The site on this SUKH-3 domain-containing protein from Actinomycetes posed a mixed chemical problem: a binder had to cover greasy side chains on a helix and nearby strands while accommodating the charges and backbone groups around them. The starting binder was a nanobody. All structures and outcomes here came from computational prediction, not measurement, and real binding may differ.

Target sequence: MRGPWRMRFAEAGLIMHEAAERFLAEFGGLYVNVHGPGISVARTPFEFDPELLIGEEDRFTAWSEEIGRHIFPLGELDEGRHDLGIDEFSEIYLVDRWAATFGRMPQAMENLVLGVKPRRLTG

Starting nanobody: QVQLVETGGGLVQAGGSLRLSCAASGNISPTMVMGWYRQAPGKQRELVAAISSNGFERYADSVQGRFTISRDNAKNAVYLQMNSLTPEDTAVYFCNALNLSGMKSSSDNEYWGQGTQVTVSS

Co-folded model of the target and the binder:
């Protein structure tokens, strides 16, 4: 773990928890360039690299507080239109001006790659 | 660098069954997600079923309970058992593989077979 982003996020109060560490050890650096129909929404590209989310720290701290979880930055969905994060229970989130859940790993990864609409959270 | 070849398509009566097979060759990744899509004439391609490298299965609502995906990692093959077929299942079925091995690259992670025709007559 690995990069200067870990310290930057920690300075903002985003501490890399064990679930994030395990996820990024396996999938960090993955870029998936998919398009076309999915199960319930179109499949779109995504990338796991927390460095992409430097500068977005307050969005993650705000949603972590709102939801009551520790959501750590993972990467981007749909060419940067949405952020991705993971909480301490290995739940994967779409994070934007609104938030949604793909569920917990390992099902969350399948939902992301196969175009399953994440469940919107009330904020 | 990954080639996918589908077999098992054909003509079948409504209510019947078919089993599709897809063999993968080339630079196979242990993290590949494999699956089946279909495209009926004049319609967009749609996901039918997918199976992760760990065996986790997902299905479109329209085929849930009738179709079963499975994989044989030793043969690098994926199968689609299709039961209780209806004319609405008529389509070209495409095998799909998605490589989830982590590389920061603009290279394609997704591979497609040539397709196999399934025709369900009433």
């Amino acid at each position: 773990m690995r990069g200067p982003w870990r310290m930057r996020f920690a300075e903002a109060g985003l501490i890399m928890h064990e679930a994030a560490e395990r996820f990024l050890a396996e999938f960090g650096g993955l870029y998936v360039n998919v398009h076309g129909p999915g199960i319930s929404v179109a499949r779109t590209p995504f990338e796991f690299d927390p460095e992409l989310l430097i500068g977005e720290e307050d969005r993650f701290t705000a949603w972590s507080e709102e939801i009551g979880r520790h959501i750590f930055p993972l990467g981007e969905l749909d060419e940067g239109r949405h952020d991705l994060g993971i909480d301490e229970f290995s739940e994967i989130y779409l994070v934007d001006r609104w938030a949604a859940t793909f569920g917990r790993m390992p099902q969350a990864m399948e939902n992301l790659v196969l175009g399953v609409k994440p469940r919107r959270l009330t904020g | 660098q990954v080639q996918l070849v589908e077999t098992g398509g054909g003509l079948v009566q409504a209510g019947g069954s078919l089993r599709l097979s897809c063999a993968a060759s080339g630079n196979i990744s242990p993290t590949m997600v494999m699956g089946w899509y279909r495209q009926a004439p004049g319609k967009q391609r749609e996901l039918v079923a997918a199976i992760s490298s760990n065996g986790f299965e997902r299905y479109a609502d329209s085929v849930q309970g009738r179709f079963t995906i499975s994989r044989d990692n030793a043969k690098n093959a994926v199968y689609l058992q299709m039961n209780s077929l209806t004319p609405e299942d008529t389509a070209v079925y495409f095998c799909n593989a998605l490589n989830l091995s982590g590389m920061k690259s603009s290279s394609d992670n997704e591979y497609w077979g040539q397709g196999t025709q399934v025709t369900v007559s009433s």

Numbering is sequential along each chain, not by an antibody scheme, and both chains have a Glu110. The binder's CDR2 loop faced the target helix, while CDR3 lay mainly along the strands.

## Mutant 1: S52F/R58D

In CDR2, Ser52 rested against target Glu110, while Arg58 touched target Ile39 and Leu114 and hydrogen-bonded to Asn111. Set against the starting design, S52F/R58D was predicted to be equivalent, and it was not kept.

Phe52 additionally reached target Val113 and Leu114, whereas Asp58 lost the hydrogen bond. A hydrophobic gain may have cancelled a polar loss.

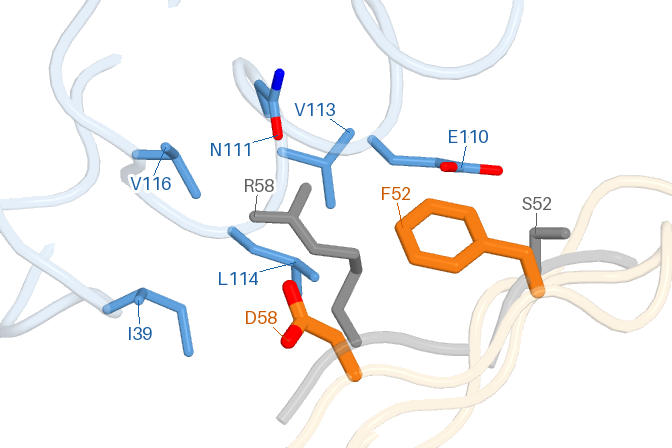
S52F/R58D, with old side chains gray, new ones orange and target residues, including Glu110, Asn111 and Leu114, blue. The close-ups each come from a single predicted structure, whose polar contacts are dashed; some don't hold up in repeat predictions, and the text doesn't count them.

## Mutant 2: F56H/L98A/L100V

Phe56 in CDR2 lay against target Gln107 and Glu110. In CDR3, Leu98 covered target Val32, Val34 and Val113, and Leu100 also met Val113. With F56H/L98A/L100V, the binder was expected to bind more weakly than the running best.

No reliable binding geometry emerged. Shortening both leucines plausibly left the valines poorly covered, though the histidine could have contributed.

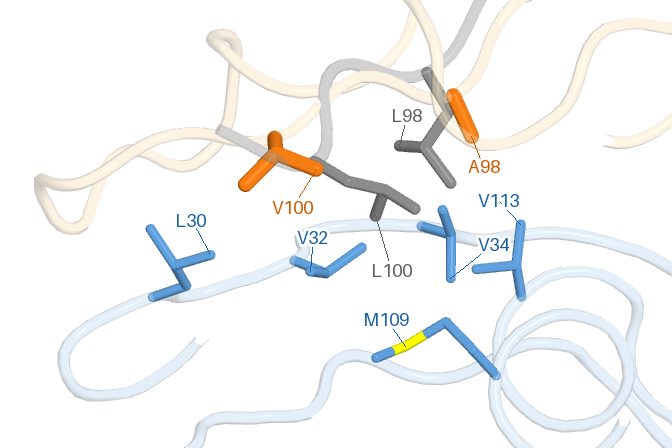
L98A/L100V beside target Val32, Val34 and Val113.

## Mutant 3: S52F/F56T

Binder Ser52 and Phe56 both contacted target Glu110, and Phe56 also touched Gln107. Owing to S52F/F56T, the modelled complex strengthened greatly, and this mutant became the running best.

Phe52 again spread across target Glu110, Val113 and Leu114, while Thr56 still touched Glu110. Binder Arg58, retained this time, left target Ile39 and formed a salt bridge with Glu110. Burial of the helix's greasy face and the new ion pair probably both helped, but neither swap was tested alone.

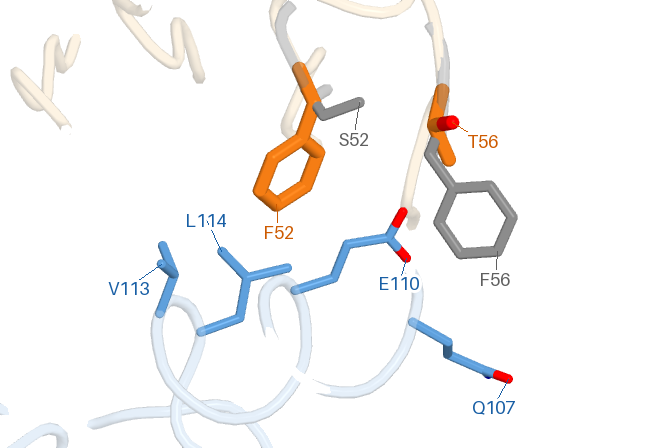
S52F/F56T with target Gln107, Glu110, Val113 and Leu114.

## Mutant 4: R58D/M103I/N109G

Binder Arg58 now engaged target Glu110, Asn111 and Leu114. In CDR3, Met103 touched target Gly29, and Asn109 hydrogen-bonded to the backbone of target Tyr31 and Asn33. The R58D/M103I/N109G variant lost a great deal of predicted affinity.

Asp58 put a negative charge near target Glu110, and neither Ile103 nor Gly109 held a lasting contact. Repulsion and the missing hydrogen bonds likely compounded each other.

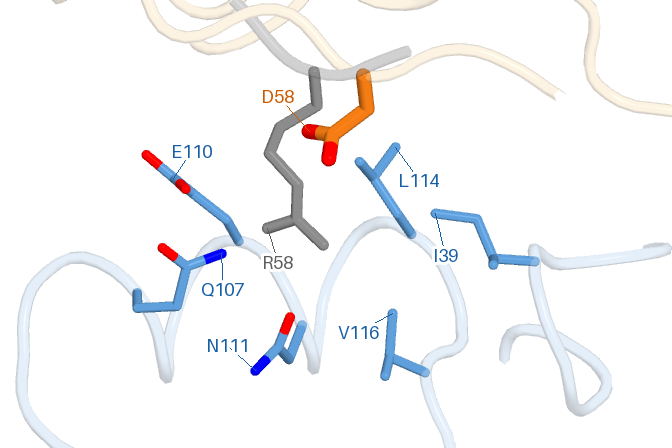
R58D near target Glu110, Asn111 and Leu114.

## Mutant 5: L98F/S101N/E110M

In CDR3, Leu98 sat on the target's valine cluster, Ser101 grazed target Leu30, and the binder's Glu110 paired with target Arg43. The complex bearing L98F/S101N/E110M was predicted to be far looser than with the running best.

The binder shifted, Phe98 missed target Val34, and CDR2 lost some of its hold on the helix. Asn101 found no stable partner, and uncharged Met110 could not form the salt bridge. Lost charge pairing and added bulk may both have displaced the binder.

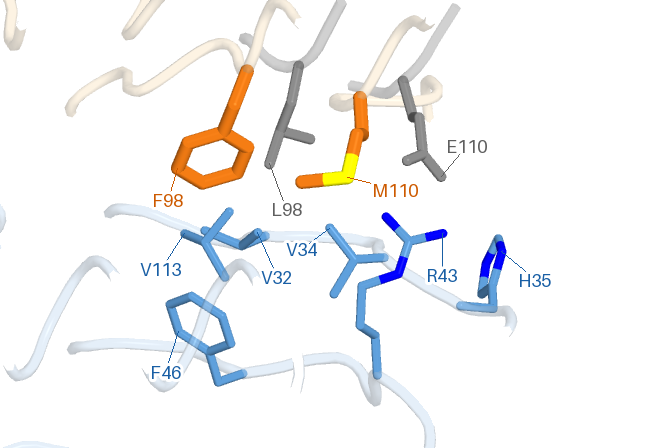
L98F/E110M with target Val32, Val34, Arg43 and Val113.

## Mutant 6: M103L/K104R

Binder Met103 contacted target Gly29, while Lys104 leaned on target Tyr31 and paired with Glu47. For M103L/K104R versus the running best, the prediction was roughly a tie, so neither swap was carried forward.

Leu103 only brushed target Gly29 and Tyr31. Arg104 preserved the lysine's contacts and added a bridge to target Glu79. Surface ion pairs compete with water, which may explain why another brought no evident benefit.

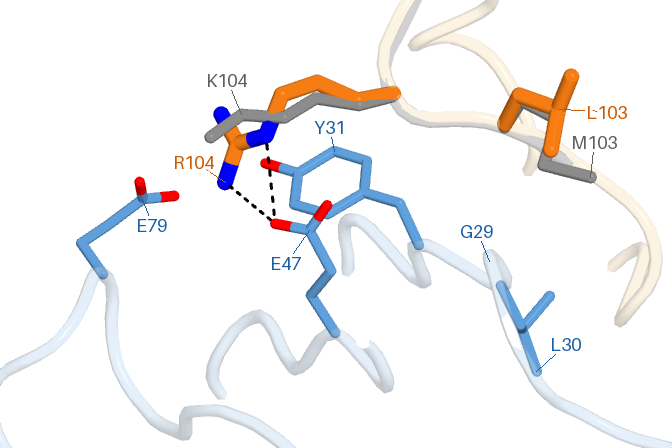
M103L/K104R with target Gly29, Tyr31, Glu47 and Glu79.

## Mutant 7: A50K/N109M/E110I

Ala50 in CDR2 nestled against target Leu114. Binder Asn109 bonded to the strand backbone, and binder Glu110 to target Arg43. On evaluation, A50K/N109M/E110I was expected to bind far more weakly than the running best.

The binder could not be placed with confidence. Putting a long, charged residue against leucine while making two polar anchors greasy probably mismatched both regions.

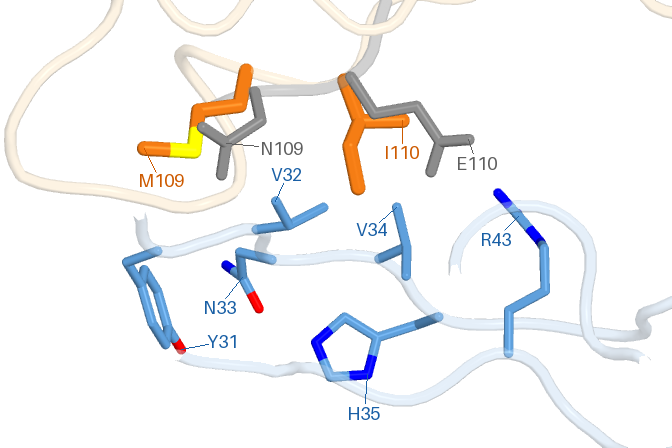
N109M/E110I laid onto the earlier design's pose, near target Tyr31, Asn33 and Arg43.

## Mutant 8: M32F/T56R/M103R

Met32 in CDR1 had no consistent target contact, binder Thr56 touched target Glu110, and binder Met103 touched target Gly29. With M32F/T56R/M103R, the computed complex strengthened, and all three swaps entered the running best.

Arg56 lay along target Pro106, Gln107 and Glu110 and formed a salt bridge with that glutamate. Phe32 remained unengaged, and Arg103 simply kept the Gly29 contact. Arginine's long chain and positive tip seemed well suited to position 56, although its contribution was not isolated.

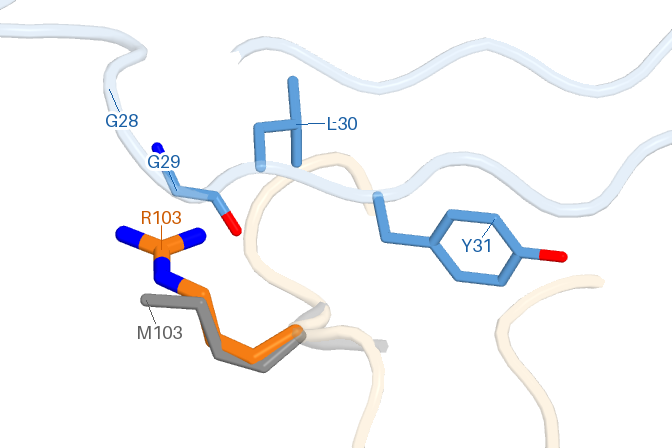
M103R beside target Gly28, Gly29, Leu30 and Tyr31.

## Mutant 9: L98F/G102T/E110D

In CDR3, Leu98 covered the target valines, Gly102 shared a backbone hydrogen bond with target Tyr31, and Glu110 paired with target Arg43. The L98F/G102T/E110D variant suffered a large drop in predicted affinity.

Phe98 and Asp110 kept their partners, but Thr102 lost the backbone bond. Elsewhere, binder Phe32 and Leu100 gained contacts, while Phe52 left target Val113 and Arg56 left target Pro106. Changes in CDR3 may thus have disturbed the fit of CDR2.

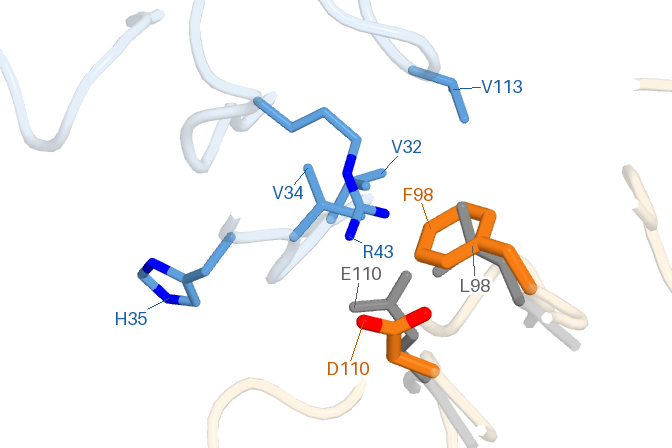
L98F/E110D with target Val32, Val34, Arg43 and Val113.

## Mutant 10: R56L/K104E

Binder Arg56 and Lys104 formed salt bridges with target Glu110 and Glu47, respectively. The modelled complex with R56L/K104E was looser than with the running best.

Leu56 retained only packing against target Glu110, and Glu104 made no persistent contact. Removing positive charge opposite two target carboxylates was the likely cost.

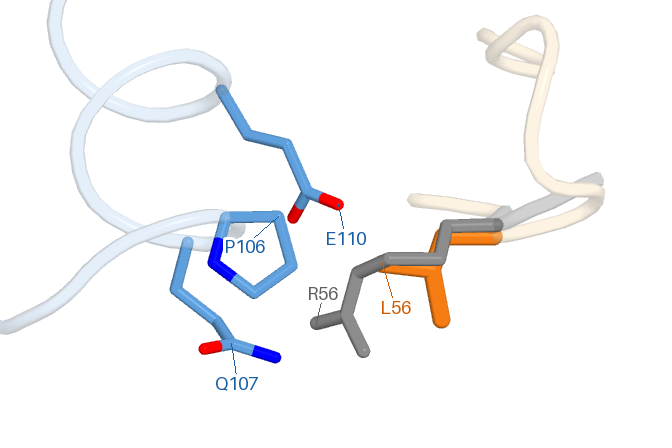
R56L beside target Pro106, Gln107 and Glu110.

## Mutant 11: R58D/L98F

Binder Arg58 held target Glu110, Asn111 and Leu114, while Leu98 occupied the valine cluster. Compared with the running best, R58D/L98F came out far worse in the prediction.

No trustworthy pose was available to explain this. Charge repulsion at the helix together with crowding at the valines was one possibility.

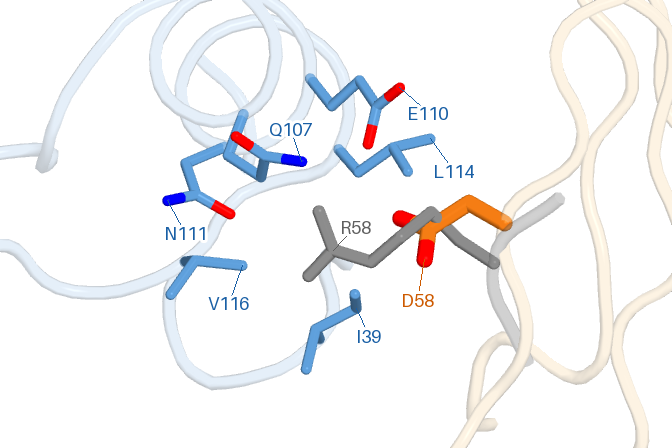
R58D with target Gln107, Glu110, Asn111 and Leu114.

## Mutant 12: R58D/E110D

Binder Arg58 paired with target Glu110, and binder Glu110 with target Arg43. The binder carrying R58D/E110D was computed to bind much more weakly than the running best.

Asp58 faced a like charge, and the shorter Asp110 merely skimmed target Asn33 and Val34. Binder Gly102 also lost its backbone bond. Breaking ion pairs in both loops probably accounted for much of the decline.

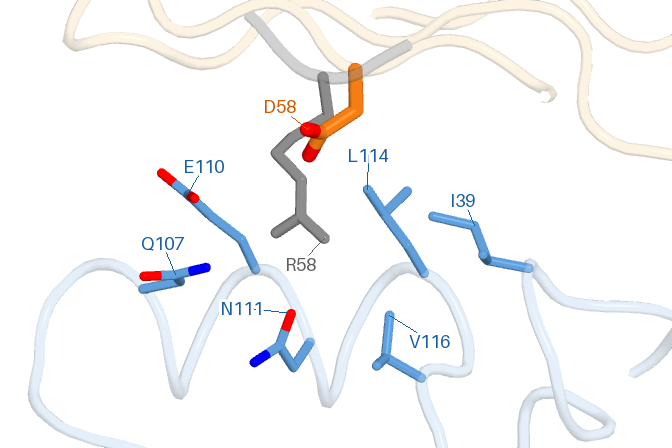
R58D among target Ile39, Glu110, Asn111 and Leu114.

## Mutant 13: L98F/S101V/E110D

Binder Leu98 contacted the valines, Ser101 lightly touched target Leu30, and binder Glu110 bridged to target Arg43. Owing to L98F/S101V/E110D, the predicted complex weakened sharply.

The swapped residues all kept their partners, so local contacts did not explain the result. As in mutant 9, however, binder Phe32 gained target Val113 as Phe52 lost it, and Arg56 left target Pro106. The shared L98F/E110D pair may have altered how the binder sat.

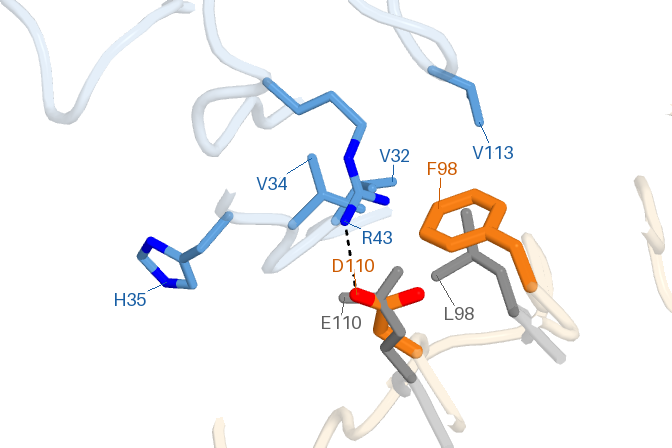
L98F/E110D near target Val34, His35, Arg43 and Val113.

## Mutant 14: L98F/G102T

Binder Leu98 spanned target Val32, Val34 and Val113, and Gly102 bonded to the backbone of target Tyr31. The L98F/G102T variant lost predicted affinity.

Phe98 no longer touched Val113, and Thr102 lacked the backbone bond, either of which could have mattered. Mutant 9 differed only by also carrying E110D and fell further, suggesting that the shorter acid was costly there even with its salt bridge intact.

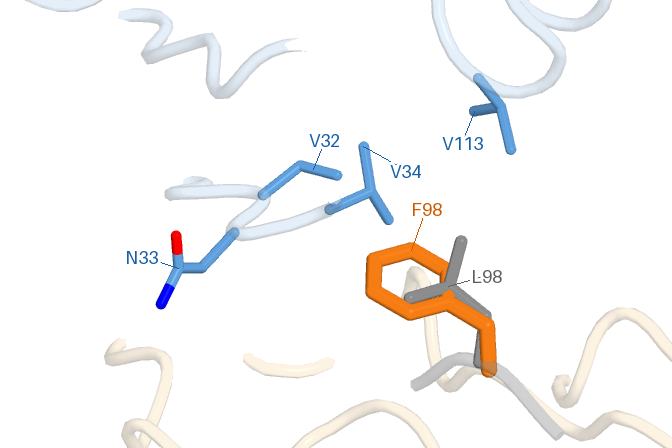
L98F with target Val32, Asn33, Val34 and Val113.

## Mutant 15: F52E/R103M/E110D

Binder Phe52 covered target Glu110, Val113 and Leu114, Arg103 touched target Gly29, and binder Glu110 paired with target Arg43. The complex bearing F52E/R103M/E110D was expected to be much looser than with the running best.

The binder moved, bringing Met103 against target Leu30, and positions 56 and 110 lost their salt bridges. Glu52 sat close to target Glu110. Replacing an aromatic cover with a repelling charge plausibly contributed to the shift.

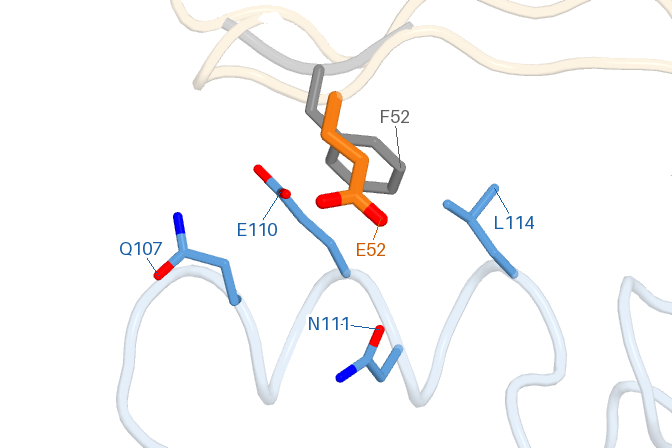
F52E near target Glu110 and Leu114, with the old binder laid onto the new pose.

## Mutant 16: R58D/G102T

Binder Arg58 made polar contacts with target Glu110 and Asn111, as Gly102 did with target Tyr31. Against the running best, R58D/G102T was predicted to be worse.

Thr102 kept the backbone bond here, so threonine did not always break it. Asp58 lost both polar contacts and lay near target Glu110, making it the likelier cause. R58D may have seemed milder in mutant 1 because Phe52 arrived with it and Arg58 had no salt bridge yet to lose.

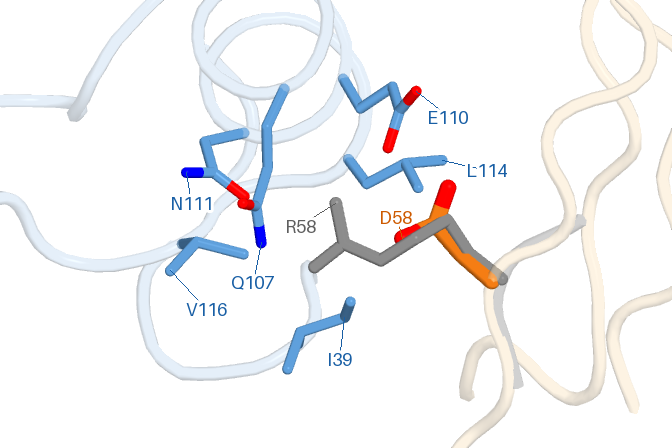
R58D beside target Glu110, Asn111, Leu114 and Val116.

## Mutant 17: F52Y/R58P

Binder Phe52 and Arg58 both lay against target Glu110 and Leu114, reaching Val113 and Asn111, respectively. With F52Y/R58P, modelled binding was far weaker than for the running best.

The binder's placement was uncertain. Proline cannot replace arginine's charge or hydrogen bonds and may have distorted the backbone, while tyrosine's hydroxyl may have suited the greasy patch poorly.

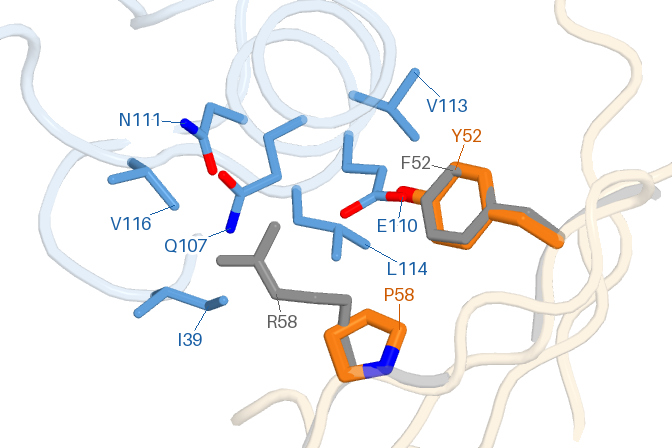
F52Y/R58P laid onto the earlier design's pose, near target Glu110, Asn111, Val113 and Leu114.

## What the predictions favored

The overall best was mutant 8, carrying M32F/S52F/F56R/M103R relative to the start. Its interface was modelled confidently, and it was predicted to bind far better than the starting nanobody.

Final sequence: QVQLVETGGGLVQAGGSLRLSCAASGNISPTFVMGWYRQAPGKQRELVAAIFSNGRERYADSVQGRFTISRDNAKNAVYLQMNSLTPEDTAVYFCNALNLSGRKSSSDNEYWGQGTQVTVSS

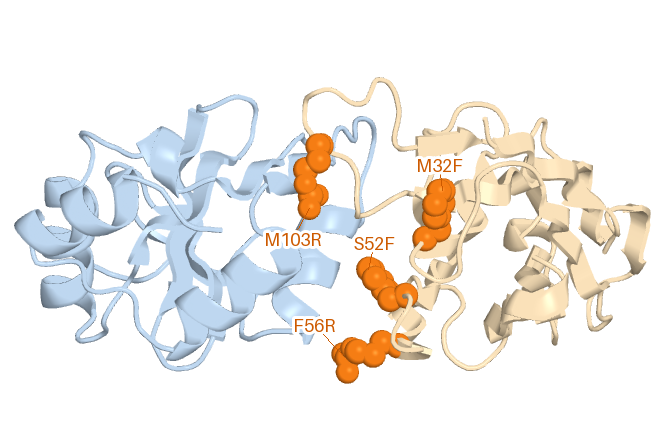
The whole final complex, with the target pale blue, the binder pale orange and side chains that differ from the start as orange spheres.

At the helix, the predictions favored phenylalanine at binder position 52 over target Val113 and Leu114, with arginines at 56 and 58 pairing with target Glu110. Binder Leu47 and the small Ala50 completed the cover of Leu114.

Along the strands, they favored keeping binder Leu98 and Leu100 on the valines, and Gly102 and Asn109 for hydrogen bonds to the target backbone. Lysine or arginine at binder position 104 suited target Glu47, and glutamate at 110 suited target Arg43. The evidence for particular side chains at binder positions 32 and 103 was weak.

The predictions disfavored designs with acids at binder positions 52, 58 or 104, a smaller or bulkier residue at 98, or a shortened or uncharged one at 110. Because the swaps came in groups, these preferences remained inferences, but together they pointed to a closely fitted hydrophobic center bordered by complementary charges.